The starting design is a 63-residue minibinder that lays two helices against its target, a nuclear transport factor 2 family protein from an unclassified Bradyrhizobium.

Target: MSSIDLIAIAIDWLDAYRAGDLFIVDCYADDASLQCDCGDKKELRGAHAIAAYWHQRFVETCAGDLIDLQWNGSDVVLHFRASDEILQAVLTFNPDGSLQRSRRALFNNQAAIGTENP

Starting binder: NPFILAFLLKALARYEEILSVLEKRLERLIKEGGSIEEIEETITLIRESKEMIEIIEKEIKKQ

Binder helix 1 runs along the target's helical I4, A8 and I11 to its loop residue L66 and strand residues D68–Q70. Helix 2 touches target S3, I4, I7 and W71. Binding was never measured: every structure and outcome here is a model's prediction. Each design mutates the incumbent, the best binder so far.

## Design 1

Q: Does R14E/L22I give the target a stronger partner?

A: No, a far weaker one is predicted, with no reliable pose. On helix 1, R14 pairs with target D12, and L22 touches target L69. Glutamate may repel D12, or isoleucine's branching may fit poorly. The starting design stays.

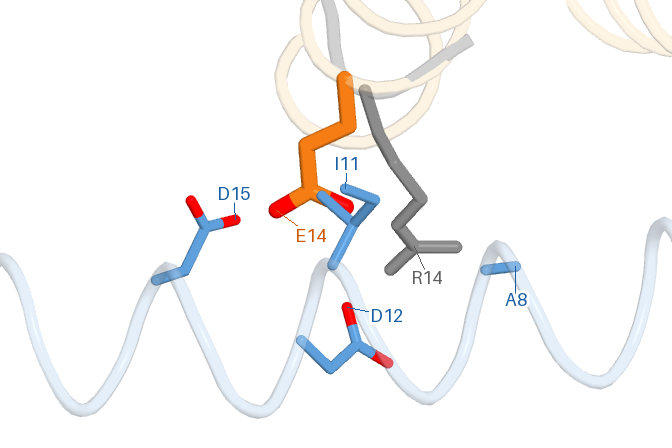
R14E overlaid on the earlier pose near target A8, I11, D12 and D15, with the old side chain gray, the new orange and target residues blue. These views use one predicted model apiece and draw its polar contacts as dashes; the text goes by what most predictions agree on, which may be fewer bonds.

## Design 2

Q: Does R25L/E38D improve binding?

A: No, the model predicts a regression. Leucine on helix 1 reaches target W71 but gives up R25's salt bridge to target D68, a plausible cause. On helix 2, E38D drops a marginal contact with target Q70.

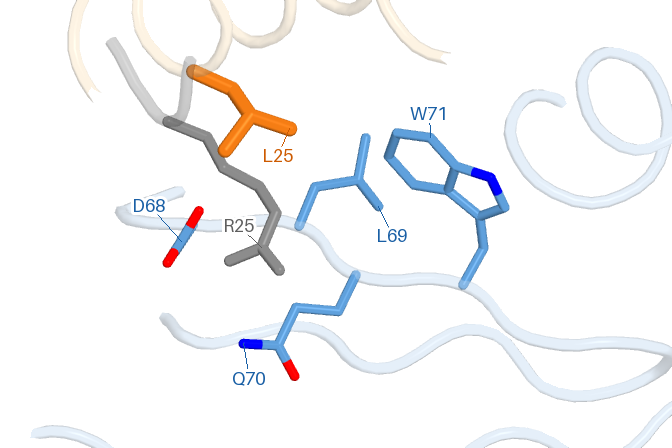
R25L beside target D68, L69, Q70 and W71.

## Design 3

Q: How does E17K/I18R change engagement with the target?

A: Predicted engagement weakens sharply, leaving no dependable pose. Lysine would face target R18, E17's salt-bridge partner, while arginine brings charge to where I18 meets the target's nonpolar I7 and I11. Either could be responsible.

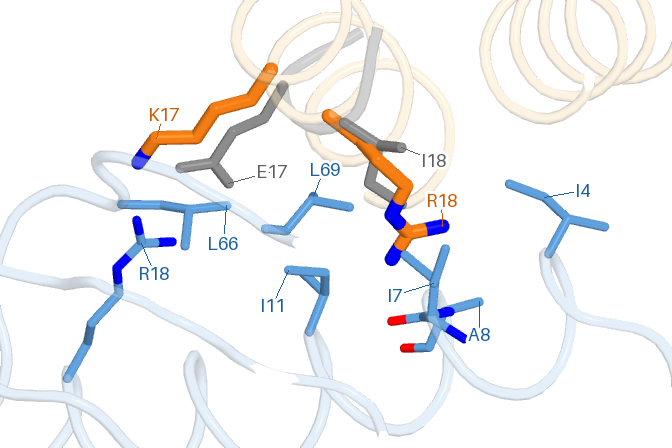
E17K/I18R overlaid on the earlier pose near target I7, I11 and R18.

## Design 4

Q: Does E41Q make a stronger partner than the incumbent?

A: Yes, a stronger one is predicted. Glutamine on helix 2 still rests against target W71 and adds a hydrogen bond to its backbone. An amide can donate hydrogen bonds where a carboxylate cannot, which may explain the gain. E41Q joins the incumbent.

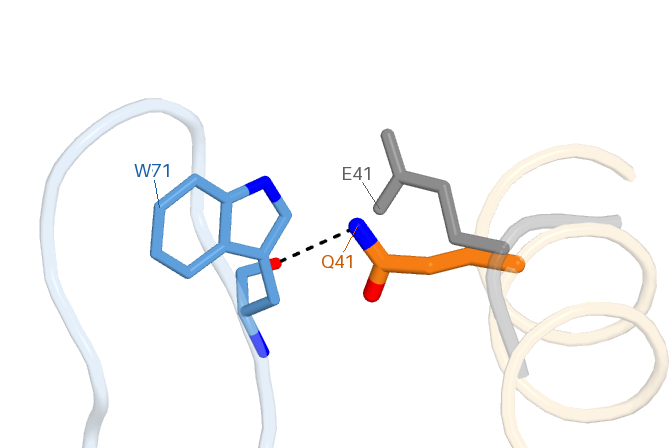
E41Q beside target W71.

## Design 5

Q: Is E17A/E48K an improvement in binding?

A: No, it is a large predicted regression. Alanine loses E17's salt bridge to target R18, while lysine on helix 2 still touches target I4. The missing bridge is a likely cause, though the charge reversal at 48 could contribute.

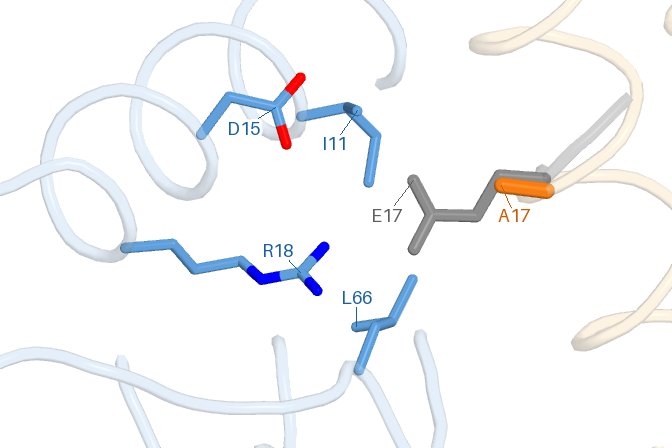
E17A near target I11, D15, R18 and L66.

## Design 6

Q: What does E48D/I56K do to engagement?

A: It strengthens engagement in the model. The shorter acid at 48 stays against target I4, and position 56, also on helix 2, has no lasting target contact before or after. The contacts do not explain the gain. Both mutations carry forward.

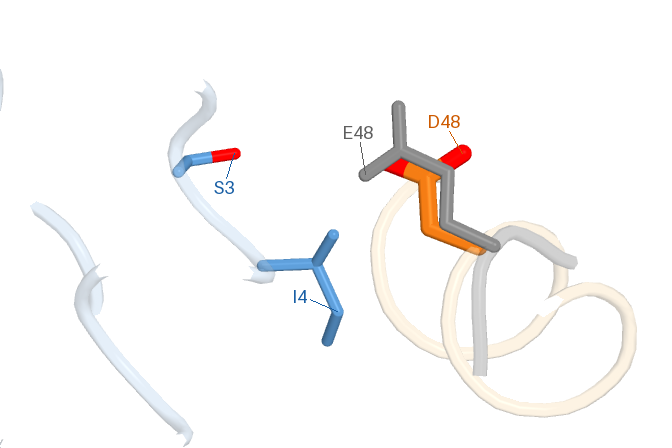
E48D beside target S3 and I4.

## Design 7

Q: Does the target find a stronger partner in R14S/I36Q?

A: Yes, by prediction. Serine gives up R14's packing on target A8 and I11 and its bridge to target D12, but binder K10 now pairs with target D15. Position 36 on helix 2 remains off the interface. The new bridge may compensate, though neither mutation is tested alone. Both enter the incumbent.

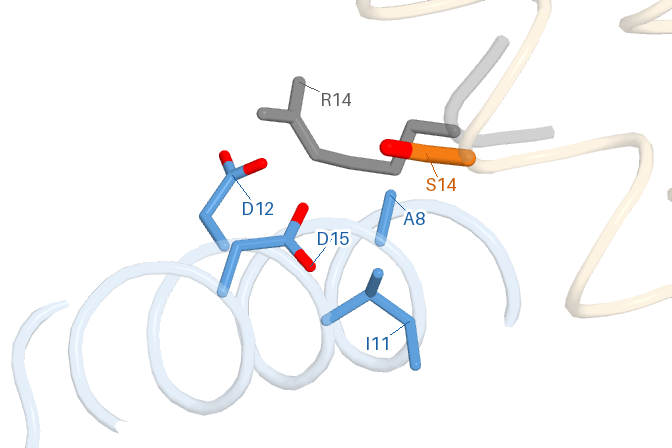
R14S near target A8, I11, D12 and D15.

## Design 8

Q: Does L45F represent an improvement?

A: No, predicted binding falls steeply. L45 on helix 2 rests on target I7, whereas phenylalanine also reaches target S3 and W71. Touching more need not mean fitting better: the rigid ring may crowd this spot.

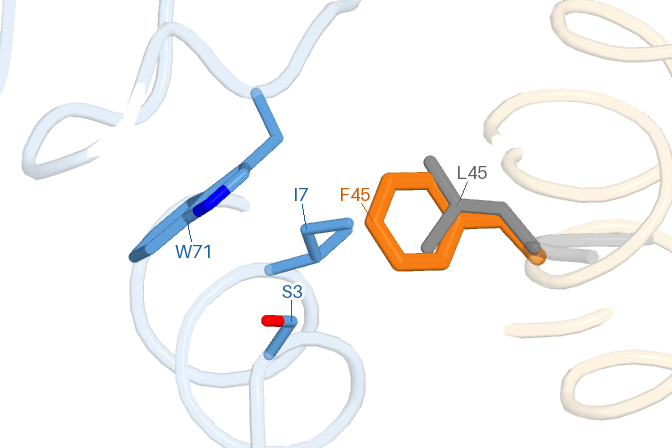
L45F among target S3, I7 and W71.

## Design 9

Q: How does E32D affect engagement?

A: Predicted engagement is essentially unchanged. Neither acid holds a contact with the target from this part of helix 1, so shortening it probably matters little. The incumbent keeps E32.

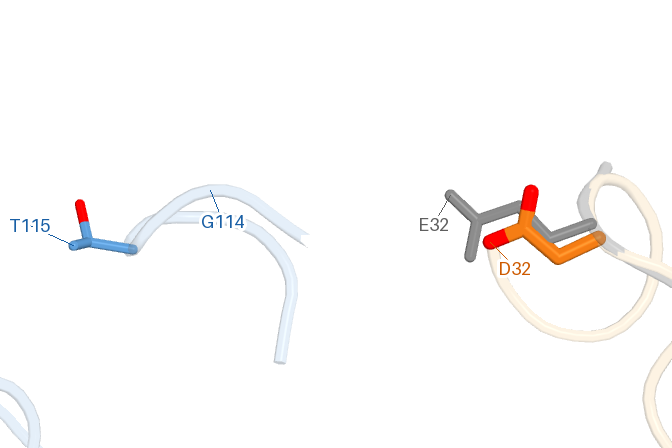
E32D with target G114 and T115.

## Design 10

Q: Is Y15A/L22Y a stronger partner?

A: No, it is modelled as far weaker, without a trustworthy pose. Alanine removes the helix 1 ring covering target I4 and A8, while tyrosine adds bulk where L22 meets target L69. A gap, a clash or both could follow.

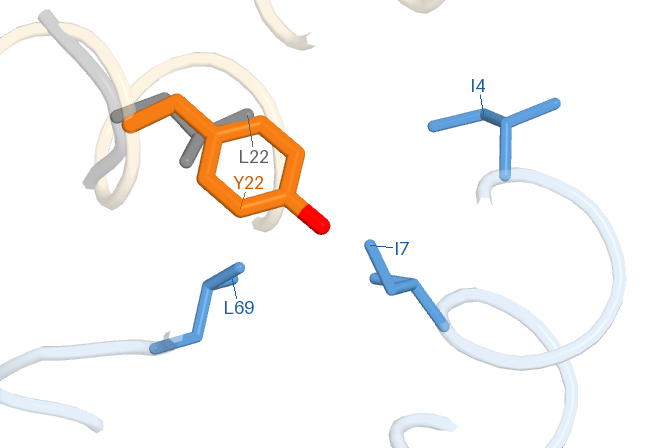
L22Y overlaid on the earlier pose near target I4, I7 and L69.

## Design 11

Q: Does I18S/R25F improve on the incumbent?

A: No, the predicted regression is large, and the pose becomes uncertain. Serine is too small and polar to replace I18's packing on target I7, I11 and L69, and phenylalanine cannot form R25's bridge to target D68. Both losses probably matter.

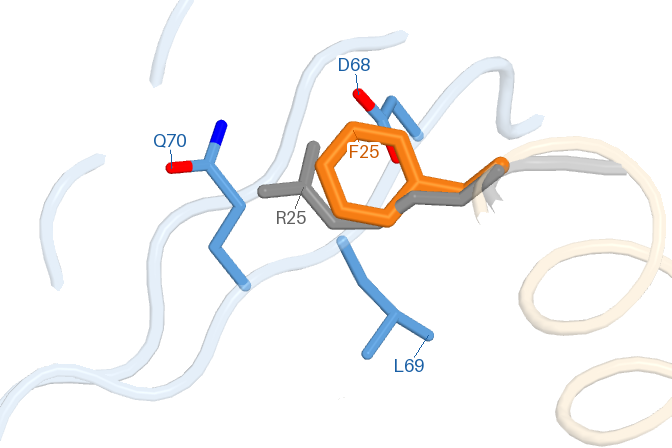
R25F overlaid on the earlier pose near target D68, L69 and Q70.

## Design 12

Q: How does Y15F/E32D alter engagement?

A: The model leaves it about the same. Phenylalanine covers target I4 and A8 as tyrosine does, suggesting that the hydroxyl is dispensable. D32 again makes no lasting contact. Neither mutation is kept.

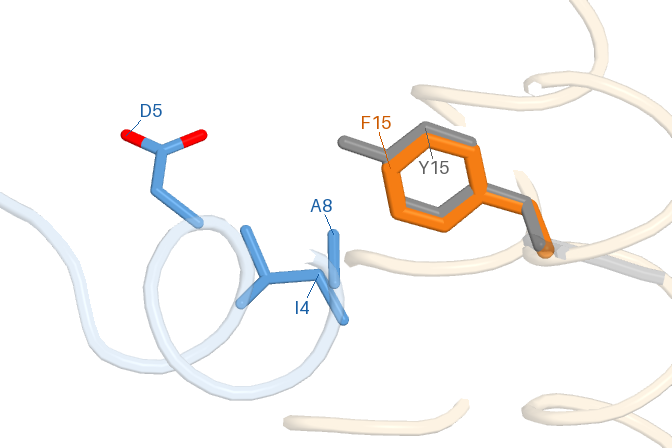
Y15F beside target I4, D5 and A8.

## Design 13

Q: Does R28W offer the target a stronger partner?

A: No, an equivalent one is predicted. This helix 1 position trades a salt bridge to target D68 for packing on target P118. The exchange may balance out, or R25's bridge may suffice. R28 stays.

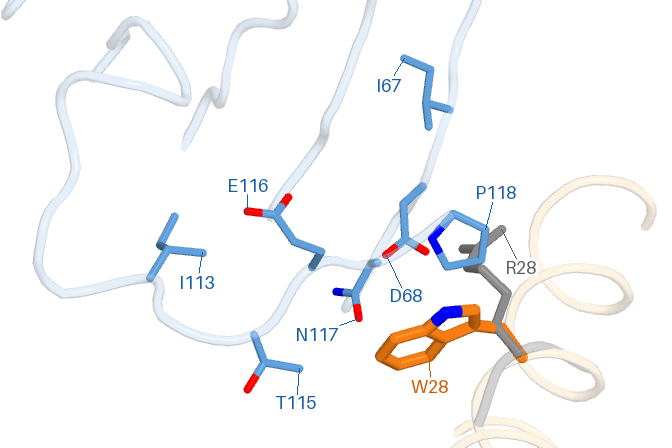
R28W with target D68 and residues including N117 and P118.

## Design 14

Q: Does E17M/L45E improve binding?

A: No, computed binding regresses heavily, with no credible pose. Methionine cannot pair with target R18 as E17 does, and glutamate puts charge where L45 meets target I7. Either mismatch could account for it.

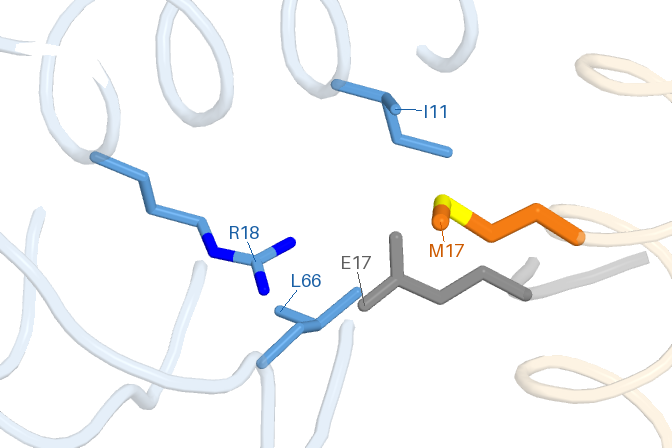
E17M overlaid on the earlier pose near target I11, R18 and L66.

## Design 15

Q: How does A13K change engagement?

A: It leaves predicted engagement much as it is. Neither alanine nor lysine at this helix 1 position makes steady contact with the target, so the charge presumably meets solvent. A13 stays.

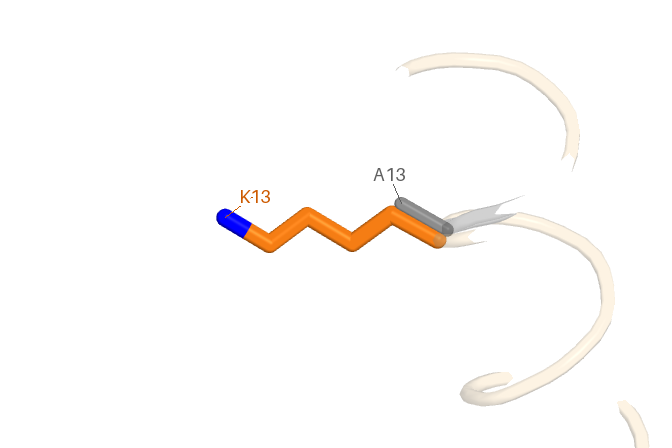
A13K, with no target residue close enough to draw.

## Design 16

Q: Does V21L/L22R make a stronger partner?

A: No, a much weaker one is expected, and the model cannot place it confidently. On helix 1, V21 nestles against target L66, D68 and L69, and L22 also meets L69. Leucine may overfill the first spot, and arginine brings charge to a nonpolar contact.

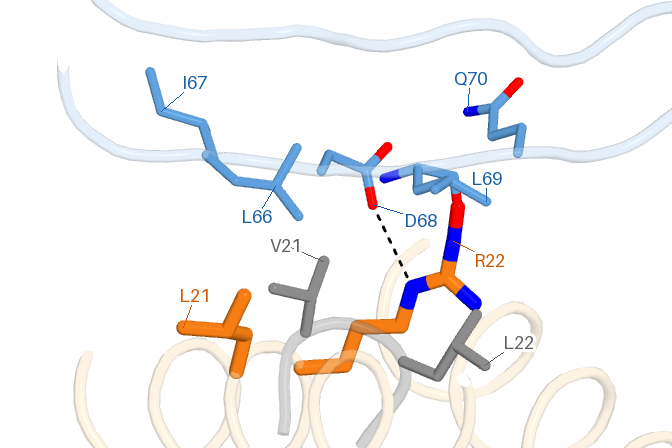
V21L/L22R beside target L66, I67, D68, L69 and Q70.

## What the target wants

The best binder is design 7, carrying R14S/I36Q/E41Q/E48D/I56K. Its predicted binding is far better than the starting design's, and its interface is modelled with confidence.

Final binder: NPFILAFLLKALASYEEILSVLEKRLERLIKEGGSQEEIEQTITLIRDSKEMIEIKEKEIKKQ

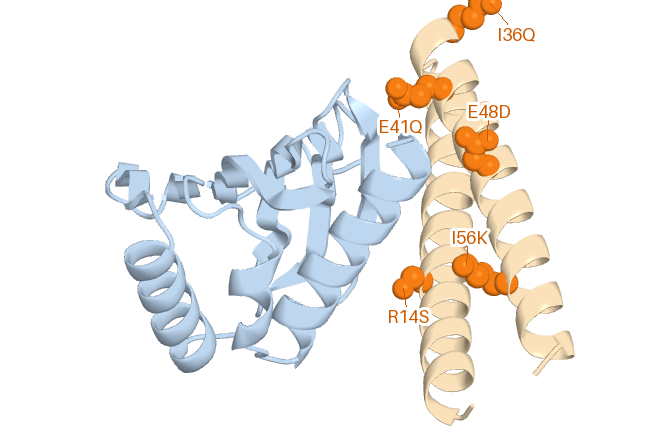
The final complex, with the target pale blue, the binder pale orange and side chains that differ from the start as orange spheres.

The predictions favor a closely fitted nonpolar center: binder I18, V21, L22 and L45 against target I7, I11, L66 and L69, with tyrosine or phenylalanine at binder position 15 over target I4 and A8. Binder D48 and M52 also touch I4.

Around that center they favor complementary polar groups: binder E17 for target R18, R25 for target D68, K10 for target D15, and Q41 for the backbone of target W71. Q41 is the only gain isolated to one mutation. Binder position 14 accepts serine, and positions 13, 28 and 32 tolerate the substitutions tried.

The predictions argue against charge or extra bulk in the center, an acid at binder position 14, and losing E17 or R25. Apart from L45F, those warnings rest on paired mutations, so blame for any one residue remains an inference.